# Minibinder interface with molybdopterin synthase catalytic subunit 1

An exposed phenylalanine on a β-strand, flanked by charged helices, marks this site on molybdopterin synthase catalytic subunit 1 from Actinomycetes. A 93-residue minibinder pairs its own strand with the target's and lays two helices alongside. All structures and binding outcomes here are computed predictions, not measurements.

Target sequence: MEEITIAAVRETPLSVDEVLDAVTDERAGGTAVFIGTVRDHDHGRDVAALAYSAHPTVEAQLRVIMEKVLSDTSAPGRPVLRMAAVHRVGQLGIGDKAVVVAAAAAHRQEAFEACRRLIDDLKAQVPIWKHQSFEDGADEWVGESGAP

Starting binder: SLEDRSPEEREDDREMMLYIRRHYDEIKEFAEEIIAEDPSGKGPFTKFAKGQLEFMEENKELLQPEAFARAYGPEDEEEDEDDLRWGAVLIVR

Structure prediction before any mutation:
Amino acid sequence: MEEITIAAVRETPLSVDEVLDAVTDERAGGTAVFIGTVRDHDHGRDVAALAYSAHPTVEAQLRVIMEKVLSDTSAPGRPVLRMAAVHRVGQLGIGDKAVVVAAAAAHRQEAFEACRRLIDDLKAQVPIWKHQSFEDGADEWVGESGAP
Amino acid sequence: SLEDRSPEEREDDREMMLYIRRHYDEIKEFAEEIIAEDPSGKGPFTKFAKGQLEFMEENKELLQPEAFARAYGPEDEEEDEDDLRWGAVLIVR
């Protein structure tokens, strides 16, 4: 689908410029970019490190998620024109970019809503798991969807 | 245009503006960091970040609590903390 310009999982640092270039469209009245970075704390605990792993089908599943978001948020008179998403896997430190999503649409509101829906659906559905290590020496395994 | 907006379109605008109001300082700081880290000033992300700052400055009064509530209605409770820090950059044409 030509509206979906990036649906990718990468083991290297993410490029926001790459994602922005991919959603550039002269028809767009608004563009939104959301960047998720590793926080220095989670549930009041200081985070030391984070690792992501992904199921081999992750890029196909990300594309299916993005196709549904596009279908749900785009309409005649207020089209969503471009969408892109990239998630990092491997070892990440505090402040590293874990995910970048972007959308270009007829108006800024549609672009924002497409990104918000994509973030929510990605977190609920994408087969990516994280392992968090905390400064107190504890660690946890958590699914990206928020399920164990 | 505002005259053509459906109830759904108005709610989308409200949700966007609410997010910006709630995260105003974080979004502003993030955009400023992007600009500071690009000495060329020519990257498309830098242009995005500058556009975001212009949008926020133009709407600064509307984003104050009383003006926001007048324009968009009362605010809901803020959602639970996300496991990632989210920065956002929005460009209006």

Each round edits the template, meaning the best binder so far, and is judged against it.

## Round 1

E15L/M16R/F55D is predicted to diminish binding. In the template, Met16 rests against target Arg108 and Phe112, Phe55 meets Arg108, and Glu15 grazes Phe112. The variant cannot be placed reliably, so its contacts are unknown. An arginine beside target Arg108 may be repelled, but no edit is tested alone. The starting design remains the template.

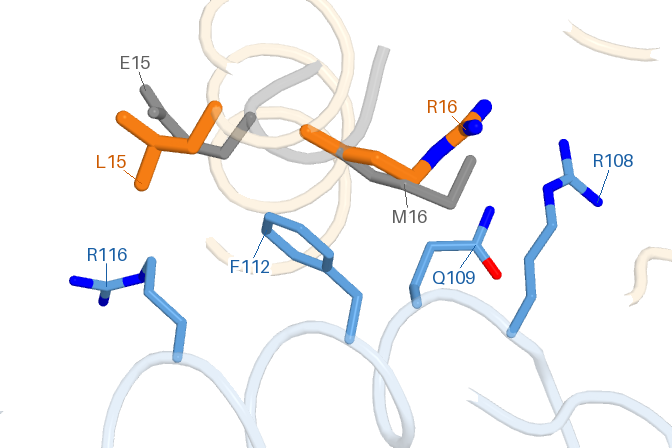
M16R and E15L near target Arg108 and Phe112, with old side chains gray, new ones orange and target residues blue. Only one of the repeated predictions is pictured each time, with dashes for its possible hydrogen bonds; the description keeps to bonds found in a majority of the models.

## Round 2

R5L/D12K/V89F is predicted to boost binding greatly. Binder Asp12 pairs with target Arg78 but lies near the like-charged Glu113; Lys12 instead forms salt bridges with target Glu110 and Glu113 and leans on Gln109. Leu5 removes a positive charge near target Arg108, while Phe89 keeps the backbone bond to target Val33 and adds contact with Ile35. Better charge matching plausibly contributes, though the credit cannot be divided. All three edits enter the template.

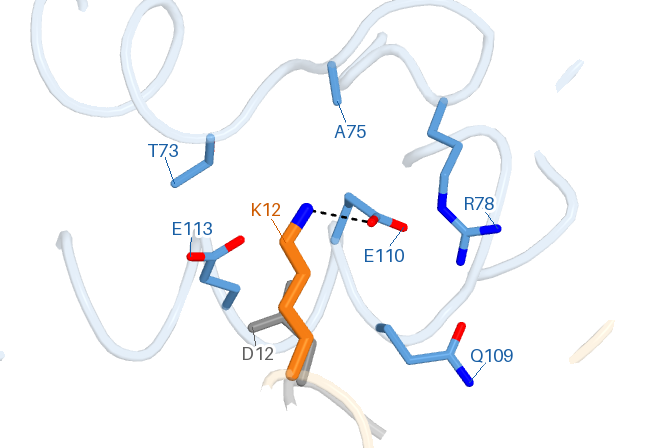
D12K among target Arg78, Gln109, Glu110 and Glu113.

## Round 3

F55K/D82F leaves predicted binding about the same. Binder position 55 gives up a marginal contact with target Arg108. Phe82 lies against target Asp120, replacing the aspartate's hydrogen bond to Arg39 and salt bridge to Lys123. Those polar links appear dispensable or compensated, and the template stays.

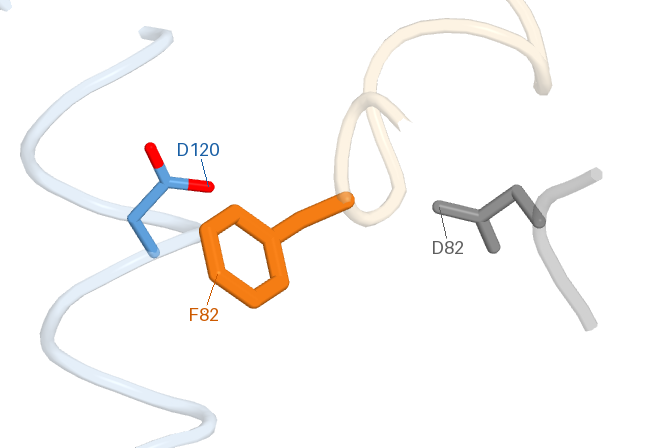
D82F beside target Asp120, with the old binder overlaid on the new pose.

## Round 4

For W86F/G87A, the predicted effect is neutral. On the binder strand, Phe86 loses the tryptophan's contact with target Phe34 but still covers Ile35, Gly36, Val99 and Ile119. Ala87 preserves the backbone bond to target Ile35. A smaller ring seems sufficient for this hydrophobic patch. Neither edit is kept.

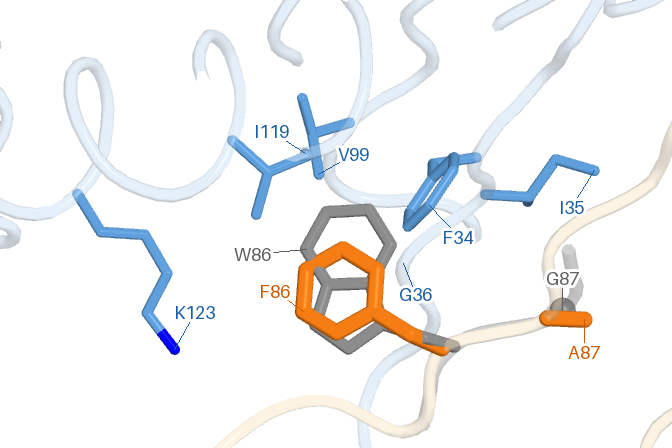
W86F and G87A near target Phe34, Ile35, Val99 and Ile119.

## Round 5

Y19R/F48L is predicted to destabilize the complex severely. Binder Tyr19 spans target Phe34, Phe112 and Arg116, whereas Arg19 reaches only Phe112. In the second helix, Leu48 holds target Leu20 and Val33 but loses Thr31. Reduced aromatic coverage and a positive charge near target Arg116 could both contribute. The template is unchanged.

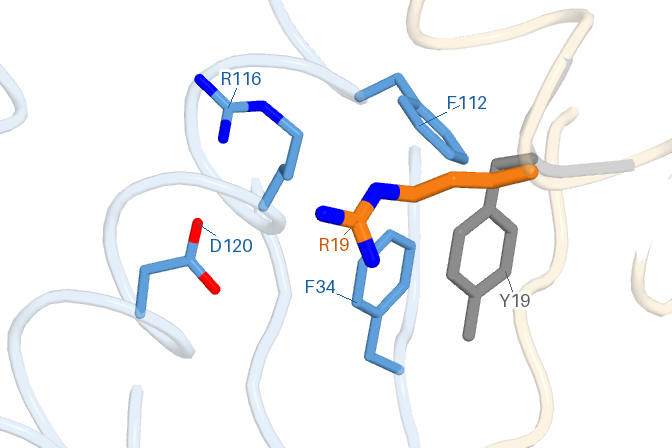
Y19R near target Phe34, Phe112 and Arg116.

## Round 6

The predicted effect of K12L/E81D/D82S is negative. Leu12 still touches target Glu113 but cannot form the lysine's salt bridges. In the binder loop, position 81 switches its salt bridge from target Arg39 to Lys123, and Ser82 makes only glancing contacts. Since losing Asp82 is tolerated in round 3, losing Lys12 is the likelier cause. The edits are dropped.

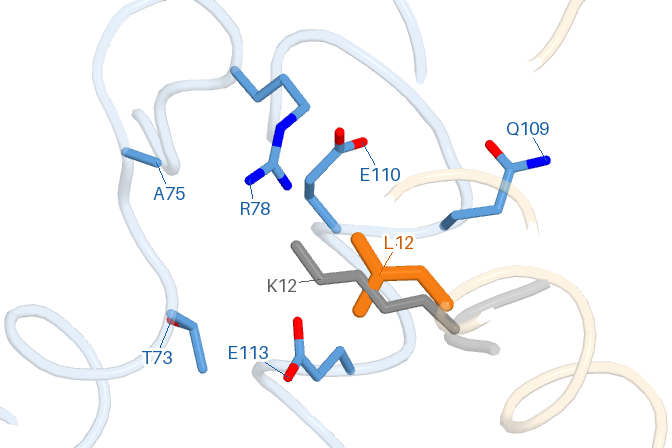
K12L facing target Gln109, Glu110 and Glu113.

## Round 7

F45Y/G87M/R93V is predicted to diminish binding. Binder Tyr45 keeps target Leu20 but loses Val16 and Ile35. Met87 no longer makes the backbone bond to target Ile35, and Val93 gives up the arginine's hydrogen bonds to target Asp25 and Gly29. Looser strand pairing and thinner helix packing are both plausible reasons. The template stands.

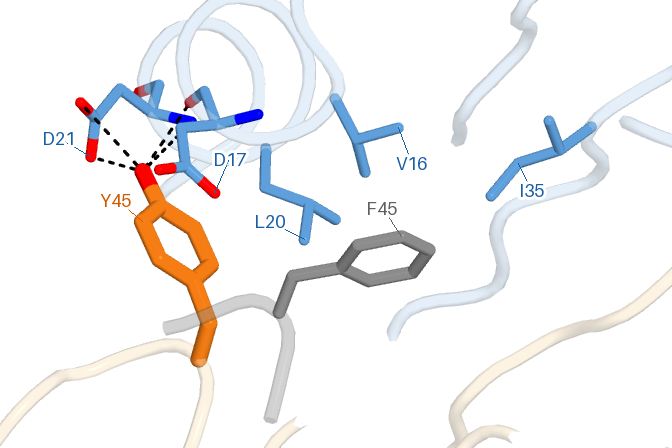
F45Y near target Val16, Leu20 and Ile35.

## Round 8

With K12R/F48G, the predicted effect is negative. Arg12 retains both salt bridges to target Glu110 and Glu113. Gly48, however, has no side chain to cover target Leu20, Thr31 and Val33, and neighboring binder residues Pro44 and Phe45 also lose contacts. This points to the glycine, which may also loosen its helix. Neither edit carries forward.

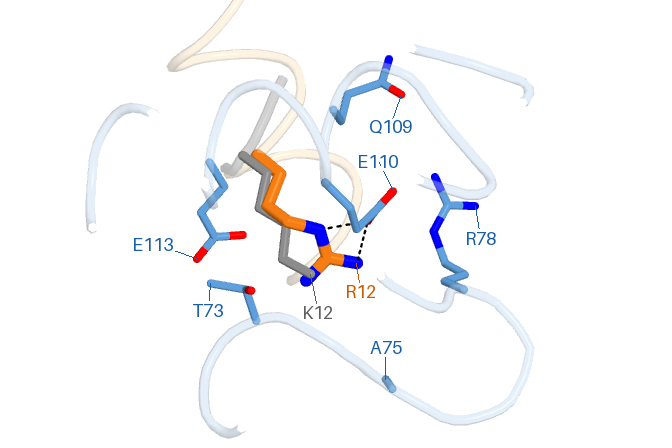
K12R beside target Glu110 and Glu113.

## Round 9

F55E/L84V/W86V makes little difference to predicted binding. Glu55 gains a salt bridge with target Arg108, and binder position 84 moves from target Gly36 and Ala98 to Phe34 and Lys123. Val86 loses nearly all the tryptophan's packing, and binder Arg85 unpairs from target Thr37. The gains may offset these losses, though the contacts do not fully explain the tie. The template is retained.

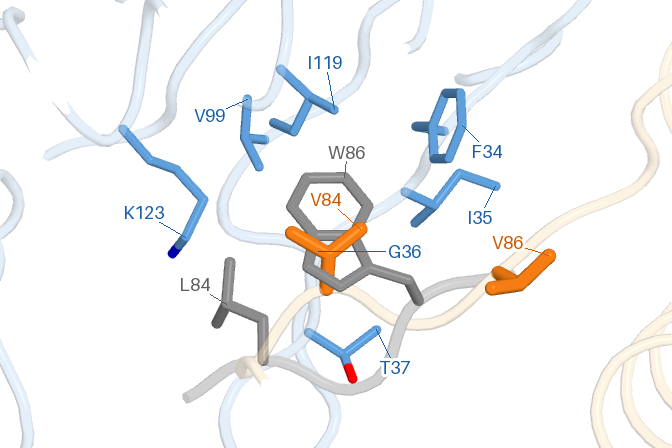
L84V and W86V near target Phe34, Ile35 and Lys123.

## Round 10

Y19W/F48M is predicted neither to boost nor to diminish binding. Trp19 spans target Phe34, Phe112 and Arg116 as tyrosine does, while Met48 keeps target Leu20 and Val33 but loses Thr31. Leu48 makes the same contacts in round 5, which suggests that Arg19 is the main liability there. Both edits are set aside.

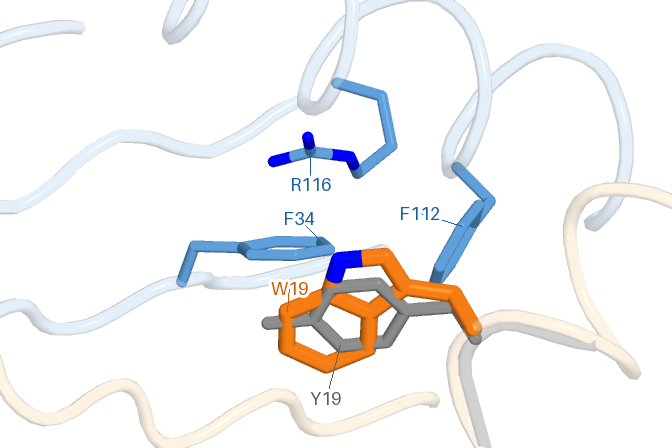
Y19W against target Phe34, Phe112 and Arg116.

## Round 11

W86M/F89E has a strongly negative predicted effect. In the template, Trp86 covers the patch around target Val99 and Ile119, and Phe89 touches target Ile35; the variant has no dependable modelled arrangement. Because even valine is tolerated at binder position 86, the likelier problem is the charge of Glu89 in hydrophobic surroundings. The template stays.

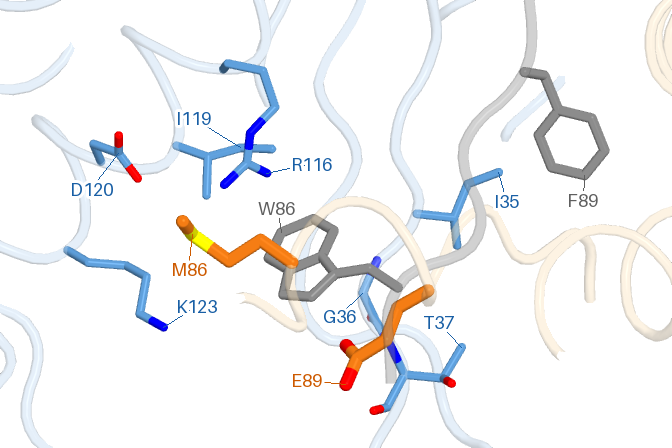
W86M and F89E overlaid on the template's pose, with target Ile35, Gly36 and Ile119.

## Round 12

Predicted binding holds steady with F45Y/D82Y. Here Tyr45 keeps target Val16, Leu20 and Ile35, adding Lys97 and a backbone hydrogen bond to Asp17. Tyr82 trades the aspartate's links to target Arg39 and Lys123 for faint contacts. Tyrosine evidently can fit at binder position 45, so the loss in round 7 more likely involves G87M or R93V. Neither edit is adopted.

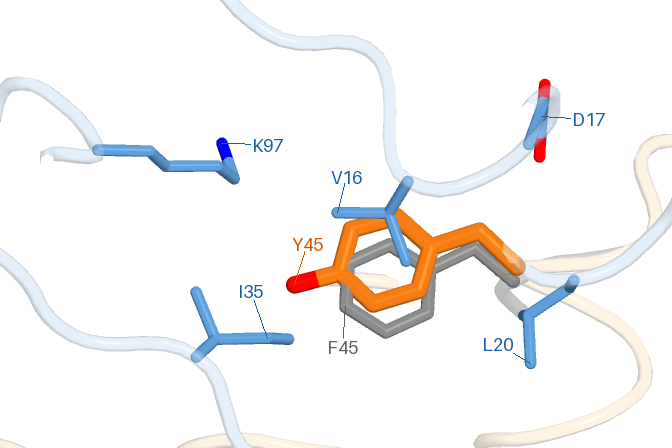
F45Y among target Val16, Asp17, Leu20, Ile35 and Lys97.

## Round 13

G43S/F89V is predicted to stabilize the complex. Ser43, in the loop before the second helix, brushes target Asp17, where glycine has no lasting contact. Val89 restores the starting residue, keeping the backbone bond to target Val33 but losing Ile35. Elsewhere, binder Asp83 gains a backbone bond to target Arg39, and Phe48 reaches target Ala32. Serine may steady the loop and valine suits a strand, but the local contacts alone do not explain the gain. Both edits join the template.

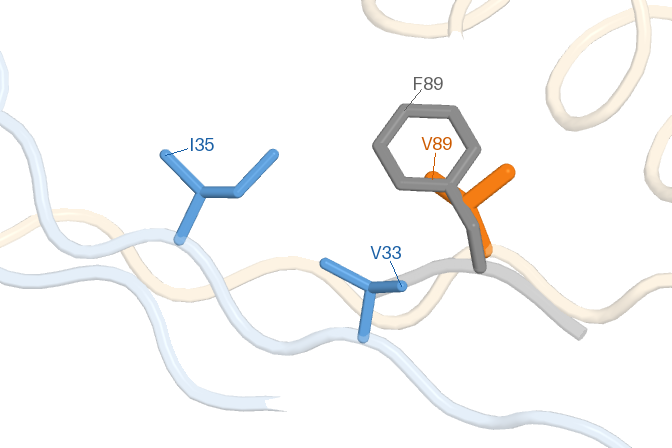
F89V beside target Val33 and Ile35.

## Round 14

The predicted effect of E81L/D83N/L84F is neutral. The binder loop loses its salt bridges to target Arg39, Lys123 and Lys130. Phe84 settles against target Ile119 and Lys123 instead of the leucine's Gly36 and Val38. New packing may compensate for the lost charge pairs. The template is unchanged.

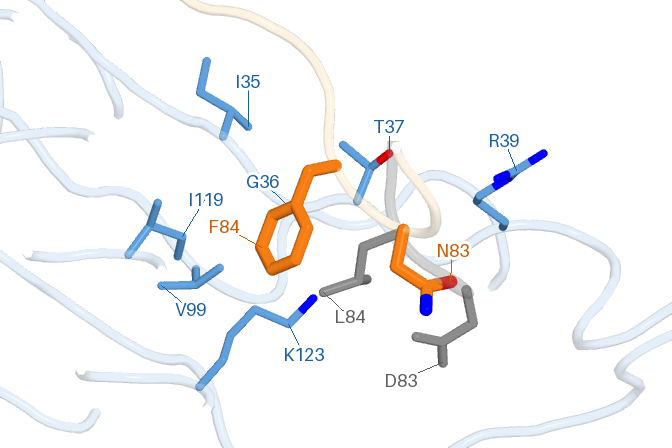
L84F and D83N near target Arg39, Ile119 and Lys123, with the old binder overlaid on the new pose.

## Round 15

D82S/L84E/W86Y leaves the complex about as stable in the prediction. Ser82 loses the salt bridge to target Lys123, and Glu84 takes it over. Tyr86 keeps target Ile119 and Lys123 and gains Phe34, but leaves Gly36 and Val99. Binder residues in this stretch seem able to exchange roles. The edits are not kept.

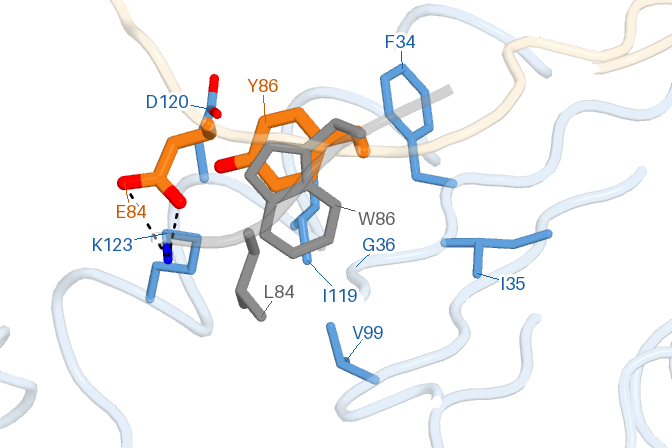
W86Y and L84E near target Phe34, Ile119 and Lys123.

## Round 16

F45L/F48M/D83W produces no clear change in predicted binding. Leu45 holds target Val16 and Leu20 without Ile35, and Met48 keeps all the phenylalanine's partners. The pose shifts: Trp83 leaves target Arg39, Asp42 and Lys130 for Phe34, Ile119 and Lys123, and the binder strand forms new backbone bonds to target Ile35 and Thr37. This looks like a comparable alternative fit, and the template stands.

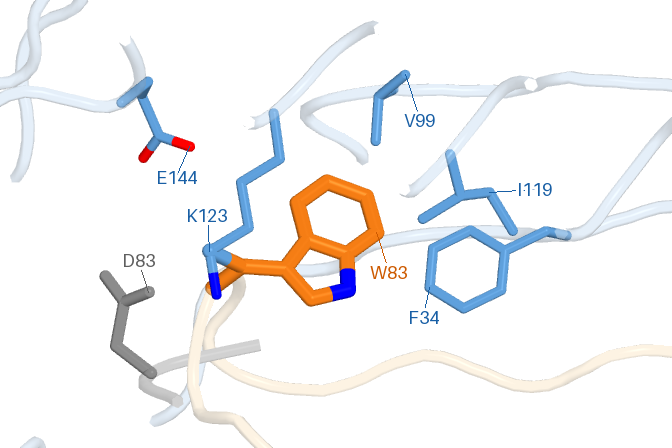
D83W near target Phe34, Ile119 and Lys123, with the old binder overlaid on the new pose.

## Overall best design

The round 13 template ranks highest and is predicted to bind far better than the start, with a confidently modelled interface. Its net edits are R5L/D12K/G43S.

Final binder: SLEDLSPEEREKDREMMLYIRRHYDEIKEFAEEIIAEDPSGKSPFTKFAKGQLEFMEENKELLQPEAFARAYGPEDEEEDEDDLRWGAVLIVR

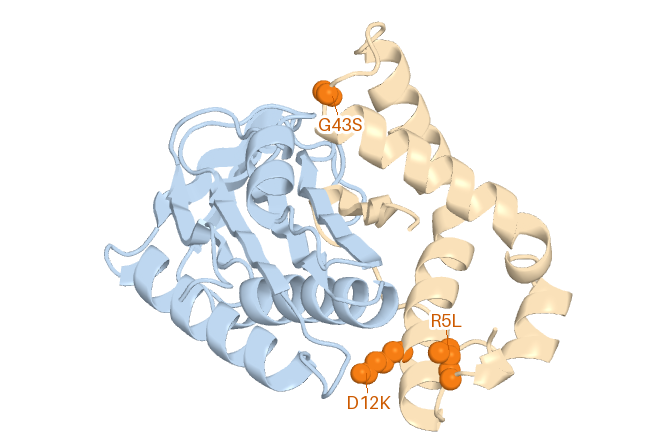
The final complex, with the target pale blue, the binder pale orange and side chains that differ from the start as orange spheres.

## What this target wants

On the binder's first helix, the predictions favor a positive side chain at position 12, facing target Glu110 and Glu113. They also favor methionine at 16 and an aromatic ring at 19, together covering target Phe112 and Phe34. The second helix needs substantial hydrophobic side chains at 45 and 48, around target Leu20. The best design also has an uncharged residue at 5 and serine at 43, though neither is tested alone.

The binder strand is favored when its backbone pairs along target Thr31 to Thr37, with a small residue at 87, a hydrophobic one such as valine at 89, and arginine just beyond at 93. Binder positions 55, 81 to 84 and 86 accept varied chemistry.

Judging from combined edits, the predictions argue against arginine at 16 or 19, glycine at 48, glutamate at 89, removing the positive charge at 12, and changes that loosen the strand at 87 and 93.